# A nanobody against a Pseudoalteromonas glutaredoxin family protein

The target is a glutaredoxin family protein from an unclassified Pseudoalteromonas.

Target sequence: MSNLESSLRVELFYKEYCPFCKMVVKYINHQELNVELRETSLVSEYNEELVKEGGKKQVPCLKIIQAGNKTKWLYESMDIITYLKKHAAKLKLVE

Starting nanobody, numbered sequentially along its chain: EVQLVESGGGLVQAGGSLRLSCVASGITPPLEMMAWYRQPPGNERDWVATIFDVYTEYADSVKGRFTVSRDNAKNTLYLQMNSLEPEDTATYYCWDMENNIWGQGTLVTVSS

Co-folded model of the target and the binder:
């Protein structure tokens, strides 16, 4: 019937020892948001995807996957946090 | 109870300066992960500056004019605003990102 169940999925591309990556990860964990984490220094495939599909190797970067295969790439830690805060209801872990 | 109270807003002529304060009260940890936002009349709340540990970041529109700082002994976050422009007119809010607490805001009006 209704297909209003969230189709919003987000993946954070990050490096473990990047200070502003740590800030974004801390925010995600503290707010208990369902965000898949992609560490780019340990998995070359993630770094390749970030550069090729996102356009820059800069981290942190949020890959936003919306309905209809619409993908957006958000760079800059505070733009990412602003987005996560705005869409928190769709990203909260249910259960 | 933790509260954030902004102060220091007011009317200032273009080219002038103001320093905003955000005082945390109650039982709180140190102000480690804090941000300033502003809401211009009729617009959404926009990010201005962030301080995390020893690191700071600024929106492009305020880089070189605004400085965020922190005094842990006074549990206070500051925003120094120089070379103010009419476009800086807004209600300014501080945000404790870790505890997800906002202040009530302080109005800054920059006249031309």
């Amino acid at each position: 019937m209704s297909n209003l169940e969230s189709s919003l999925r987000v993946e954070l591309f990050y490096k473990e020892y990047c200070p502003f990556c740590k800030m974004v990860v801390k925010y995600i964990n503290h707010q208990e948001l369902n965000v898949e984490l992609r560490e780019t220094s340990l998995v070359s495939e993630y770094n390749e995807e970030l550069v090729k599909e996102g356009g820059k190797k800069q981290v942190p970067c949020l890959k936003i996957i919306q309905a209809g295969n619409k993908t957006k790439w958000l760079y800059e830690s505070m733009d990412i946090i602003t987005y996560l805060k705005k869409h928190a209801a769709k990203l909260k872990l249910v259960e | 109870e933790v509260q954030l109270v902004e102060s220091g807003g007011g009317l200032v002529q273009a080219g002038g300066s103001l320093r905003l304060s955000c005082v945390a009260s109650g039982i709180t940890p140190p102000l480690e992960m804090m941000a300033w936002y502003r809401q211009p009349p009729g617009n959404e709340r926009d990010w201005v500056a962030t301080i995390f540990d020893v690191y700071t970041e600024y929106a492009d529109s305020v880089k070189g004019r605004f400085t965020v700082s922190r005094d842990n002994a006074k549990n206070t976050l500051y925003l120094q605003m120089n070379s103010l422009e009419p476009e800086d007119t807004a209600t300014y809010y501080c945000w404790d990102m870790e505890n997800n607490i906002w202040g009530q805001g302080t109005l800054v009006t920059v006249s031309s």

All structures and binding effects described here were predicted by computation, and none was measured.

## The CDR2 loop

Step 1 made two substitutions in the binder's CDR2, F52Y and E57Y. The starting design had no reliable docking position, so neither old residue had known partners. With both tyrosines swapped in, the nanobody ended up a weaker predicted binder. Its placement stayed uncertain, and the start remained the parent, the best design so far and the base for the next step.

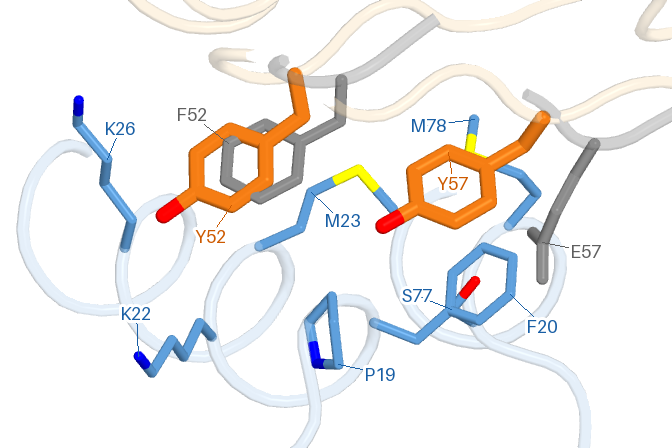
F52Y and E57Y near target F20, M23, K26 and M78, with old side chains in gray, new ones in orange and target residues in blue. In every panel, a dashed line is a polar contact in that particular model; the text follows the consensus of the predictions, so the two can differ.

Step 2 combined F52S with Y55F, removing a ring at one unplaced position and a hydroxyl at another. The pair compromised predicted affinity. The model again settled on no position, so no contact could explain the loss.

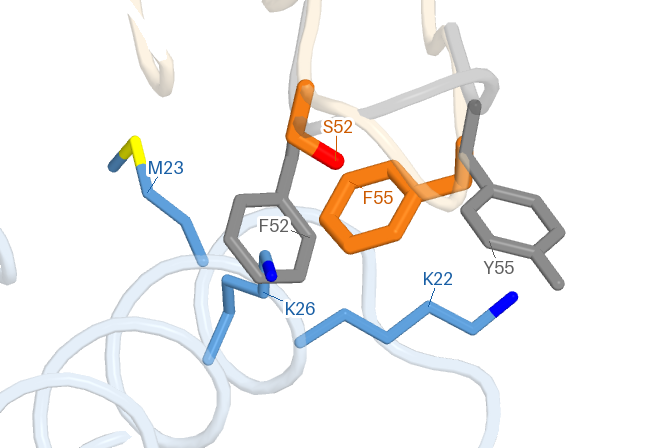
F52S and Y55F with target K22, M23 and K26, the old binder overlaid on the new pose.

Step 3 tried F52R alone, exchanging the same ring for a long, positive side chain. When arginine went in, predicted affinity fell. The docking remained too doubtful to suggest why.

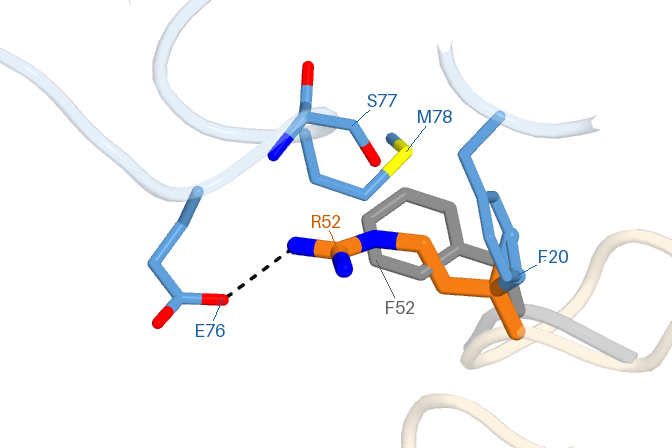
F52R with target F20, E76, S77 and M78, the old binder overlaid on the new pose.

Step 4, Y55V, shortened a tyrosine whose partners were still unknown. Relative to the parent, it made the modelled interaction weaker, again without a trustworthy structure to interpret.

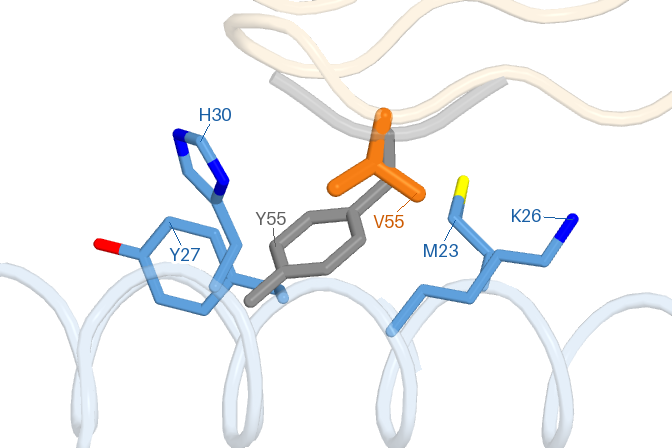
Y55V with target M23, K26, Y27 and H30, the old binder overlaid on the new pose.

Step 5, T50A, trimmed a CDR2 threonine that likewise had no assignable contacts. It was expected to strengthen the complex greatly, and this design became the parent. The binder now docked in a defined position, with A50 against target M78. Threonine is branched and partly polar, so a lone methyl group probably let the greasy methionine settle closer.

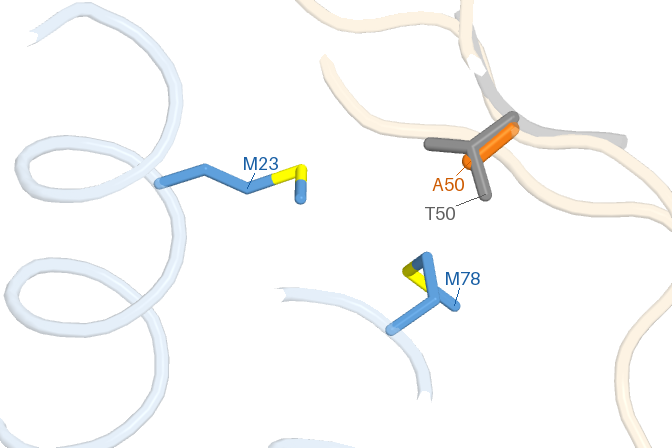
T50A beside target M23 and M78.

## Contacts across CDR1, CDR2 and CDR3

Step 6 paired Y55K with N100Y. Binder Y55 lay against target P19 and F20, while N100, in CDR3, touched and hydrogen-bonded to target Q31. Were the binder to take on both, the predicted result would be a large loss of binding. The defined docking disappeared. Either the lost ring at 55 or the added bulk at 100 could have been responsible.

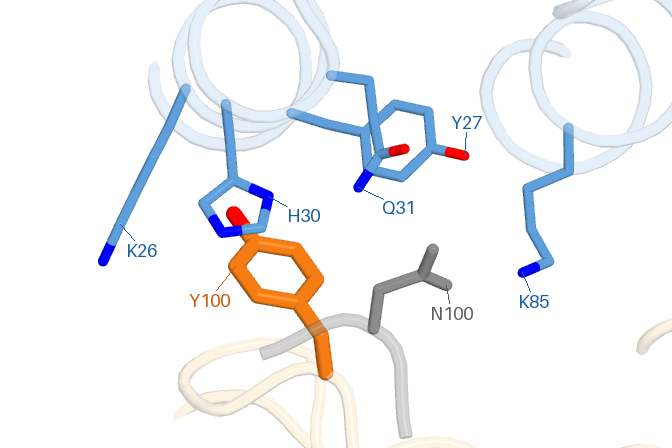
N100Y, one of the two substitutions, near target Y27, H30, Q31 and K85.

Step 7 made E32Q and Y55I. Binder E32, in CDR1, formed a salt bridge with target K26, and Y55 covered target P19 and F20. With these swapped in, the nanobody ended up a far weaker predicted binder and could no longer be placed reliably. A charge pair and an aromatic ring had gone together, so their costs could not be separated.

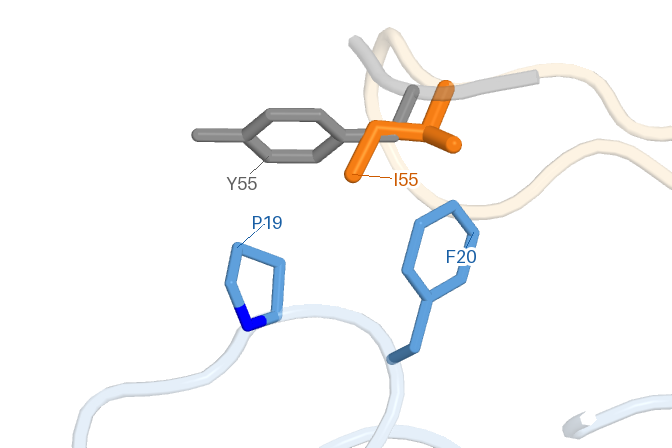
Y55I, one of the two substitutions, beside target P19 and F20.

Step 8, N100S, shortened the asparagine that bonded to target Q31. The substitution spared predicted affinity, and the parent was kept. Serine only grazed Q31, which suggested that the hydrogen bond had been worth little. Exposed polar groups can often bond to water just as well.

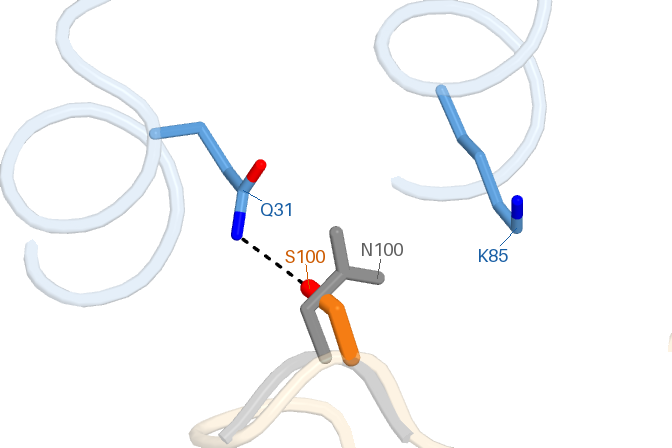
N100S near target Q31 and K85.

Step 9, M33D, changed a CDR1 methionine that rested on target M23, K26 and Y27. When aspartate went in, predicted affinity fell. D33 formed a salt bridge with K26 but gave up the methionine's packing, and binder F52, E57 and M97 shifted their contacts. The new charge pair apparently could not repay the lost nonpolar surface.

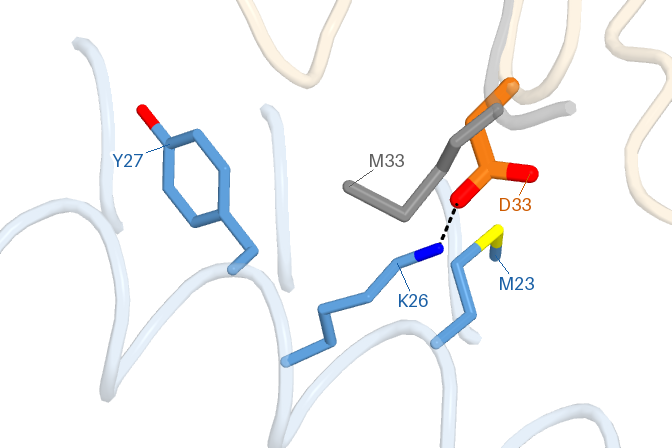
M33D beside target M23, K26 and Y27.

Step 10 combined E98P with N100S in CDR3. Binder E98 had a salt bridge to target K26 and met target H30 through packing and a backbone hydrogen bond, while N100 bonded to target Q31. Relative to the parent, the pair made the modelled interaction stronger, and both were carried forward. P98 still leaned on H30, but the backbone bond now went to Q31, and S100 brushed target Y27, Q31 and K85. Binder M97 traded target I81 for M23. Since N100S alone had been neutral, proline was the likelier cause, perhaps by stiffening the loop in a shape that fitted the target helix.

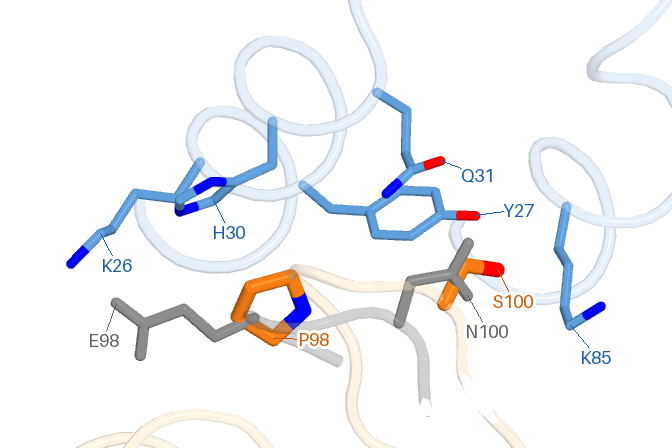
E98P and N100S with target K26, Y27, H30, Q31 and K85.

## CDR2 and the target surface around F20, M23 and E76

Step 11, F52I, replaced a ring that spanned target P19, K22, M23 and K26. It was expected to weaken the complex severely. Isoleucine reached only M23, and binder E57 and M97 lost packing as well. Hydrophobicity alone seemed insufficient here: a broad, flat ring can cover a proline, a methionine and the hydrocarbon stems of lysines at once.

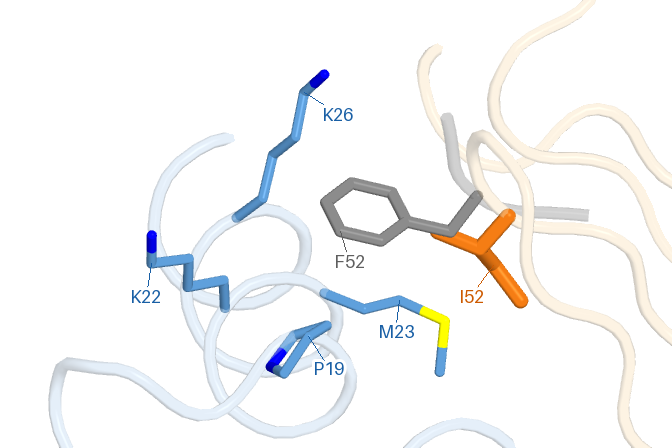
F52I with target P19, K22, M23 and K26.

Step 12, T56R, altered a residue that only skimmed target F20. Were the binder to take it on, predicted binding would be about the same, so the parent stayed. Arginine made equally little contact, suggesting that this side chain pointed mostly into solvent.

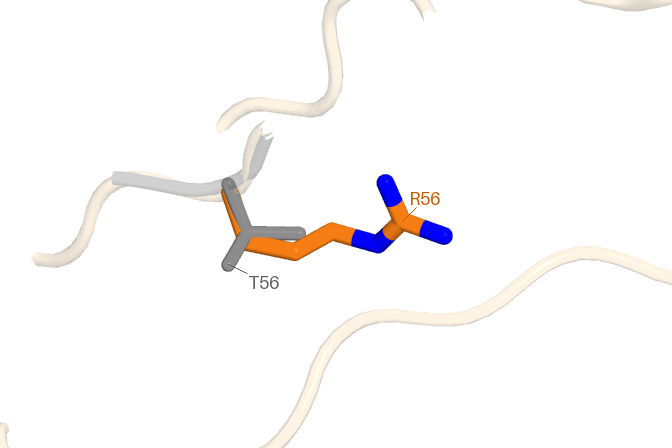
T56R, with no target residue close enough to be drawn.

Step 13 paired E57W with M97T. Binder E57 touched target F20 and hydrogen-bonded to target S77, but sat near the like charge of target E76. Binder M97, in CDR3, lay on target M23 and M78. With both swapped in, the nanobody ended up a far weaker predicted binder, lacking any dependable docking position. Tryptophan may have crowded the interface, or threonine may have left a gap between the target methionines.

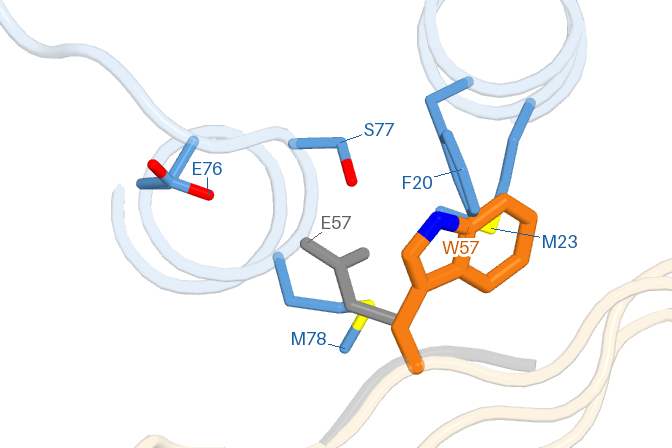
E57W, one of the two substitutions, overlaid on the parent's pose near target F20, E76, S77 and M78.

Step 14, F52Y, added a hydroxyl to the ring lying across target P19, K22, M23 and K26. The substitution spared predicted affinity and was not adopted. Tyrosine kept all that packing and added a hydrogen bond to K26. The ring apparently did the work, and the extra bond brought no net benefit.

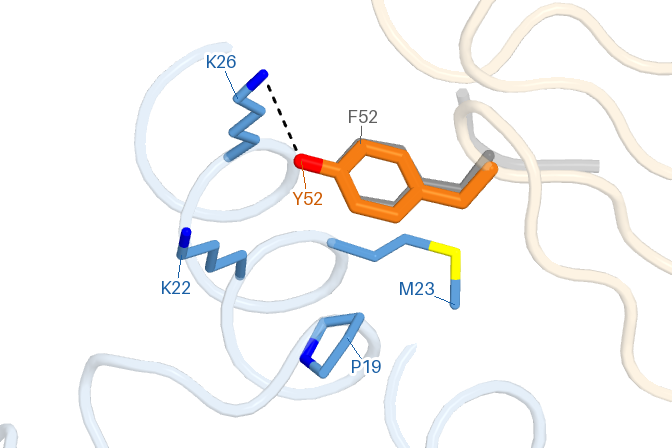
F52Y with target P19, K22, M23 and K26.

Step 15 combined F52Y with Y55K, changing both the ring over target P19, K22, M23 and K26 and the ring over target P19 and F20. When both went in, predicted affinity fell sharply. Y52 no longer reached K26, although K55 still touched P19 and F20. Because F52Y alone had been tolerated, Y55K was the likely cause. The contacts explained little, but a flexible, charged chain is plausibly a poor replacement for a ring against proline and phenylalanine.

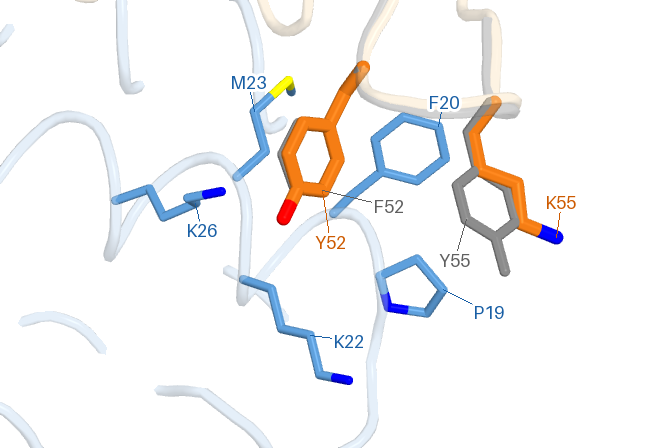
F52Y and Y55K with target P19, F20, K22, M23 and K26.

Step 16, E57L, removed the acid that touched target F20, bonded to S77 and sat near E76. Relative to the parent, it made the modelled interaction neither stronger nor weaker, and it was not kept. Leucine packed against target F20 and M78, and binder Y37 gained contact with target T82. The added packing and relief from repulsion may simply have offset the lost hydrogen bond.

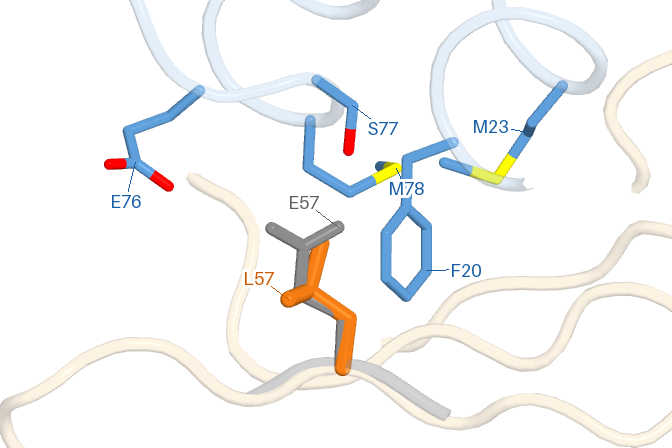
E57L near target F20, E76, S77 and M78.

Step 17, E57K, reversed the charge of that same glutamate beside target F20, E76 and S77. It was expected to strengthen the complex, and this design became the parent. K57 kept the contact with F20 and formed a salt bridge with E76. In the binder's framework, W47 now met target E76 and Y37 met target T82. As leucine had removed the repulsion without a gain, the new attraction probably made the difference.

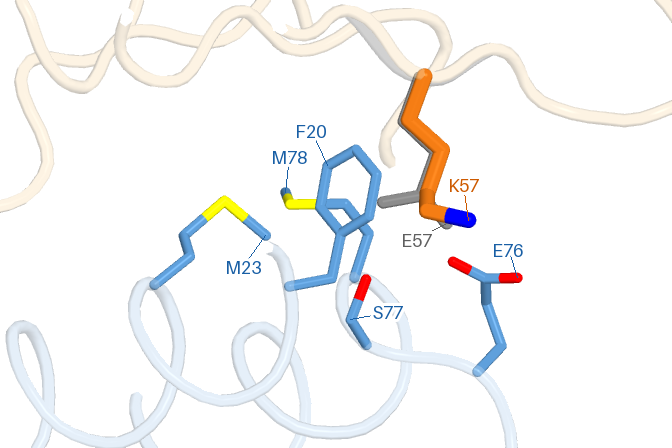
E57K near target F20, E76, S77 and M78.

Step 18, F52E, put an acid in place of the ring spanning target P19, K22, M23 and K26. Were the binder to take it on, the predicted result would be a loss of binding, so the parent was kept. Glutamate formed a salt bridge with K26 but packed only against M23. As at position 33, a charge pair seemed unable to replace broad packing.

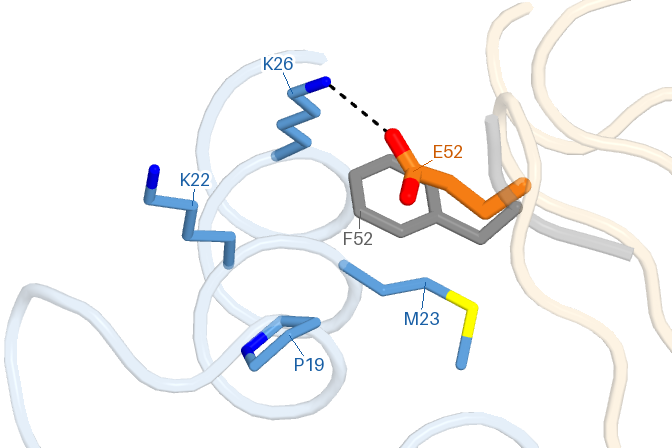
F52E with target P19, K22, M23 and K26.

## The whole interface

The best design came from step 17 and carried T50A, E57K, E98P and N100S. It was predicted to bind far better than the start, with a confidently modelled interface.

Final sequence: EVQLVESGGGLVQAGGSLRLSCVASGITPPLEMMAWYRQPPGNERDWVAAIFDVYTKYADSVKGRFTVSRDNAKNTLYLQMNSLEPEDTATYYCWDMPNSIWGQGTLVTVSS

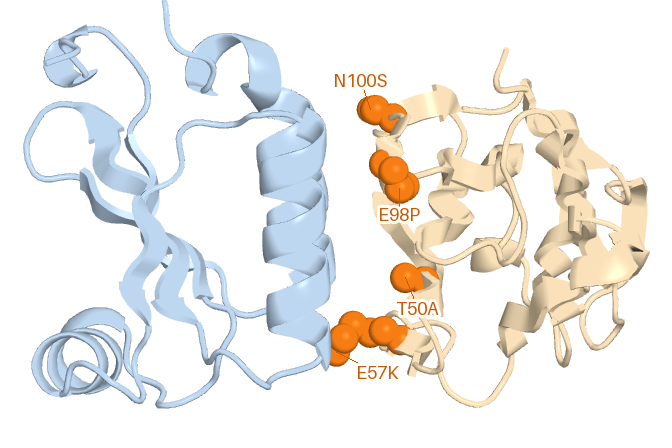
The final complex, with the target in pale blue, the binder in pale orange and the substituted side chains as orange spheres.

On this mostly helical face of the target, the predictions favored close nonpolar packing. That meant a small alanine at binder position 50 against target M78, phenylalanine or tyrosine at 52 across target P19, K22, M23 and K26, and tyrosine at 55 over target P19 and F20. Methionine suited position 33, against target K26 and Y27, and proline suited 98, beside target H30. Charge paid off at 57, where lysine met target E76. Positions 56 and 100 tolerated arginine and serine, respectively.

Other modelled contacts were never tested in isolation. Binder M97 lay on target M23 and M78, and binder E32 and E44 paired with target K26 and K86. Binder Y37, W47, W95 and W102 covered the target's stretch from E76 to K85, where binder D46 remained near the like charge of target D79.

The predictions argued against losing the rings at 52 and 55, leaving an acid facing target E76, or trading broad packing for a salt bridge to target K26.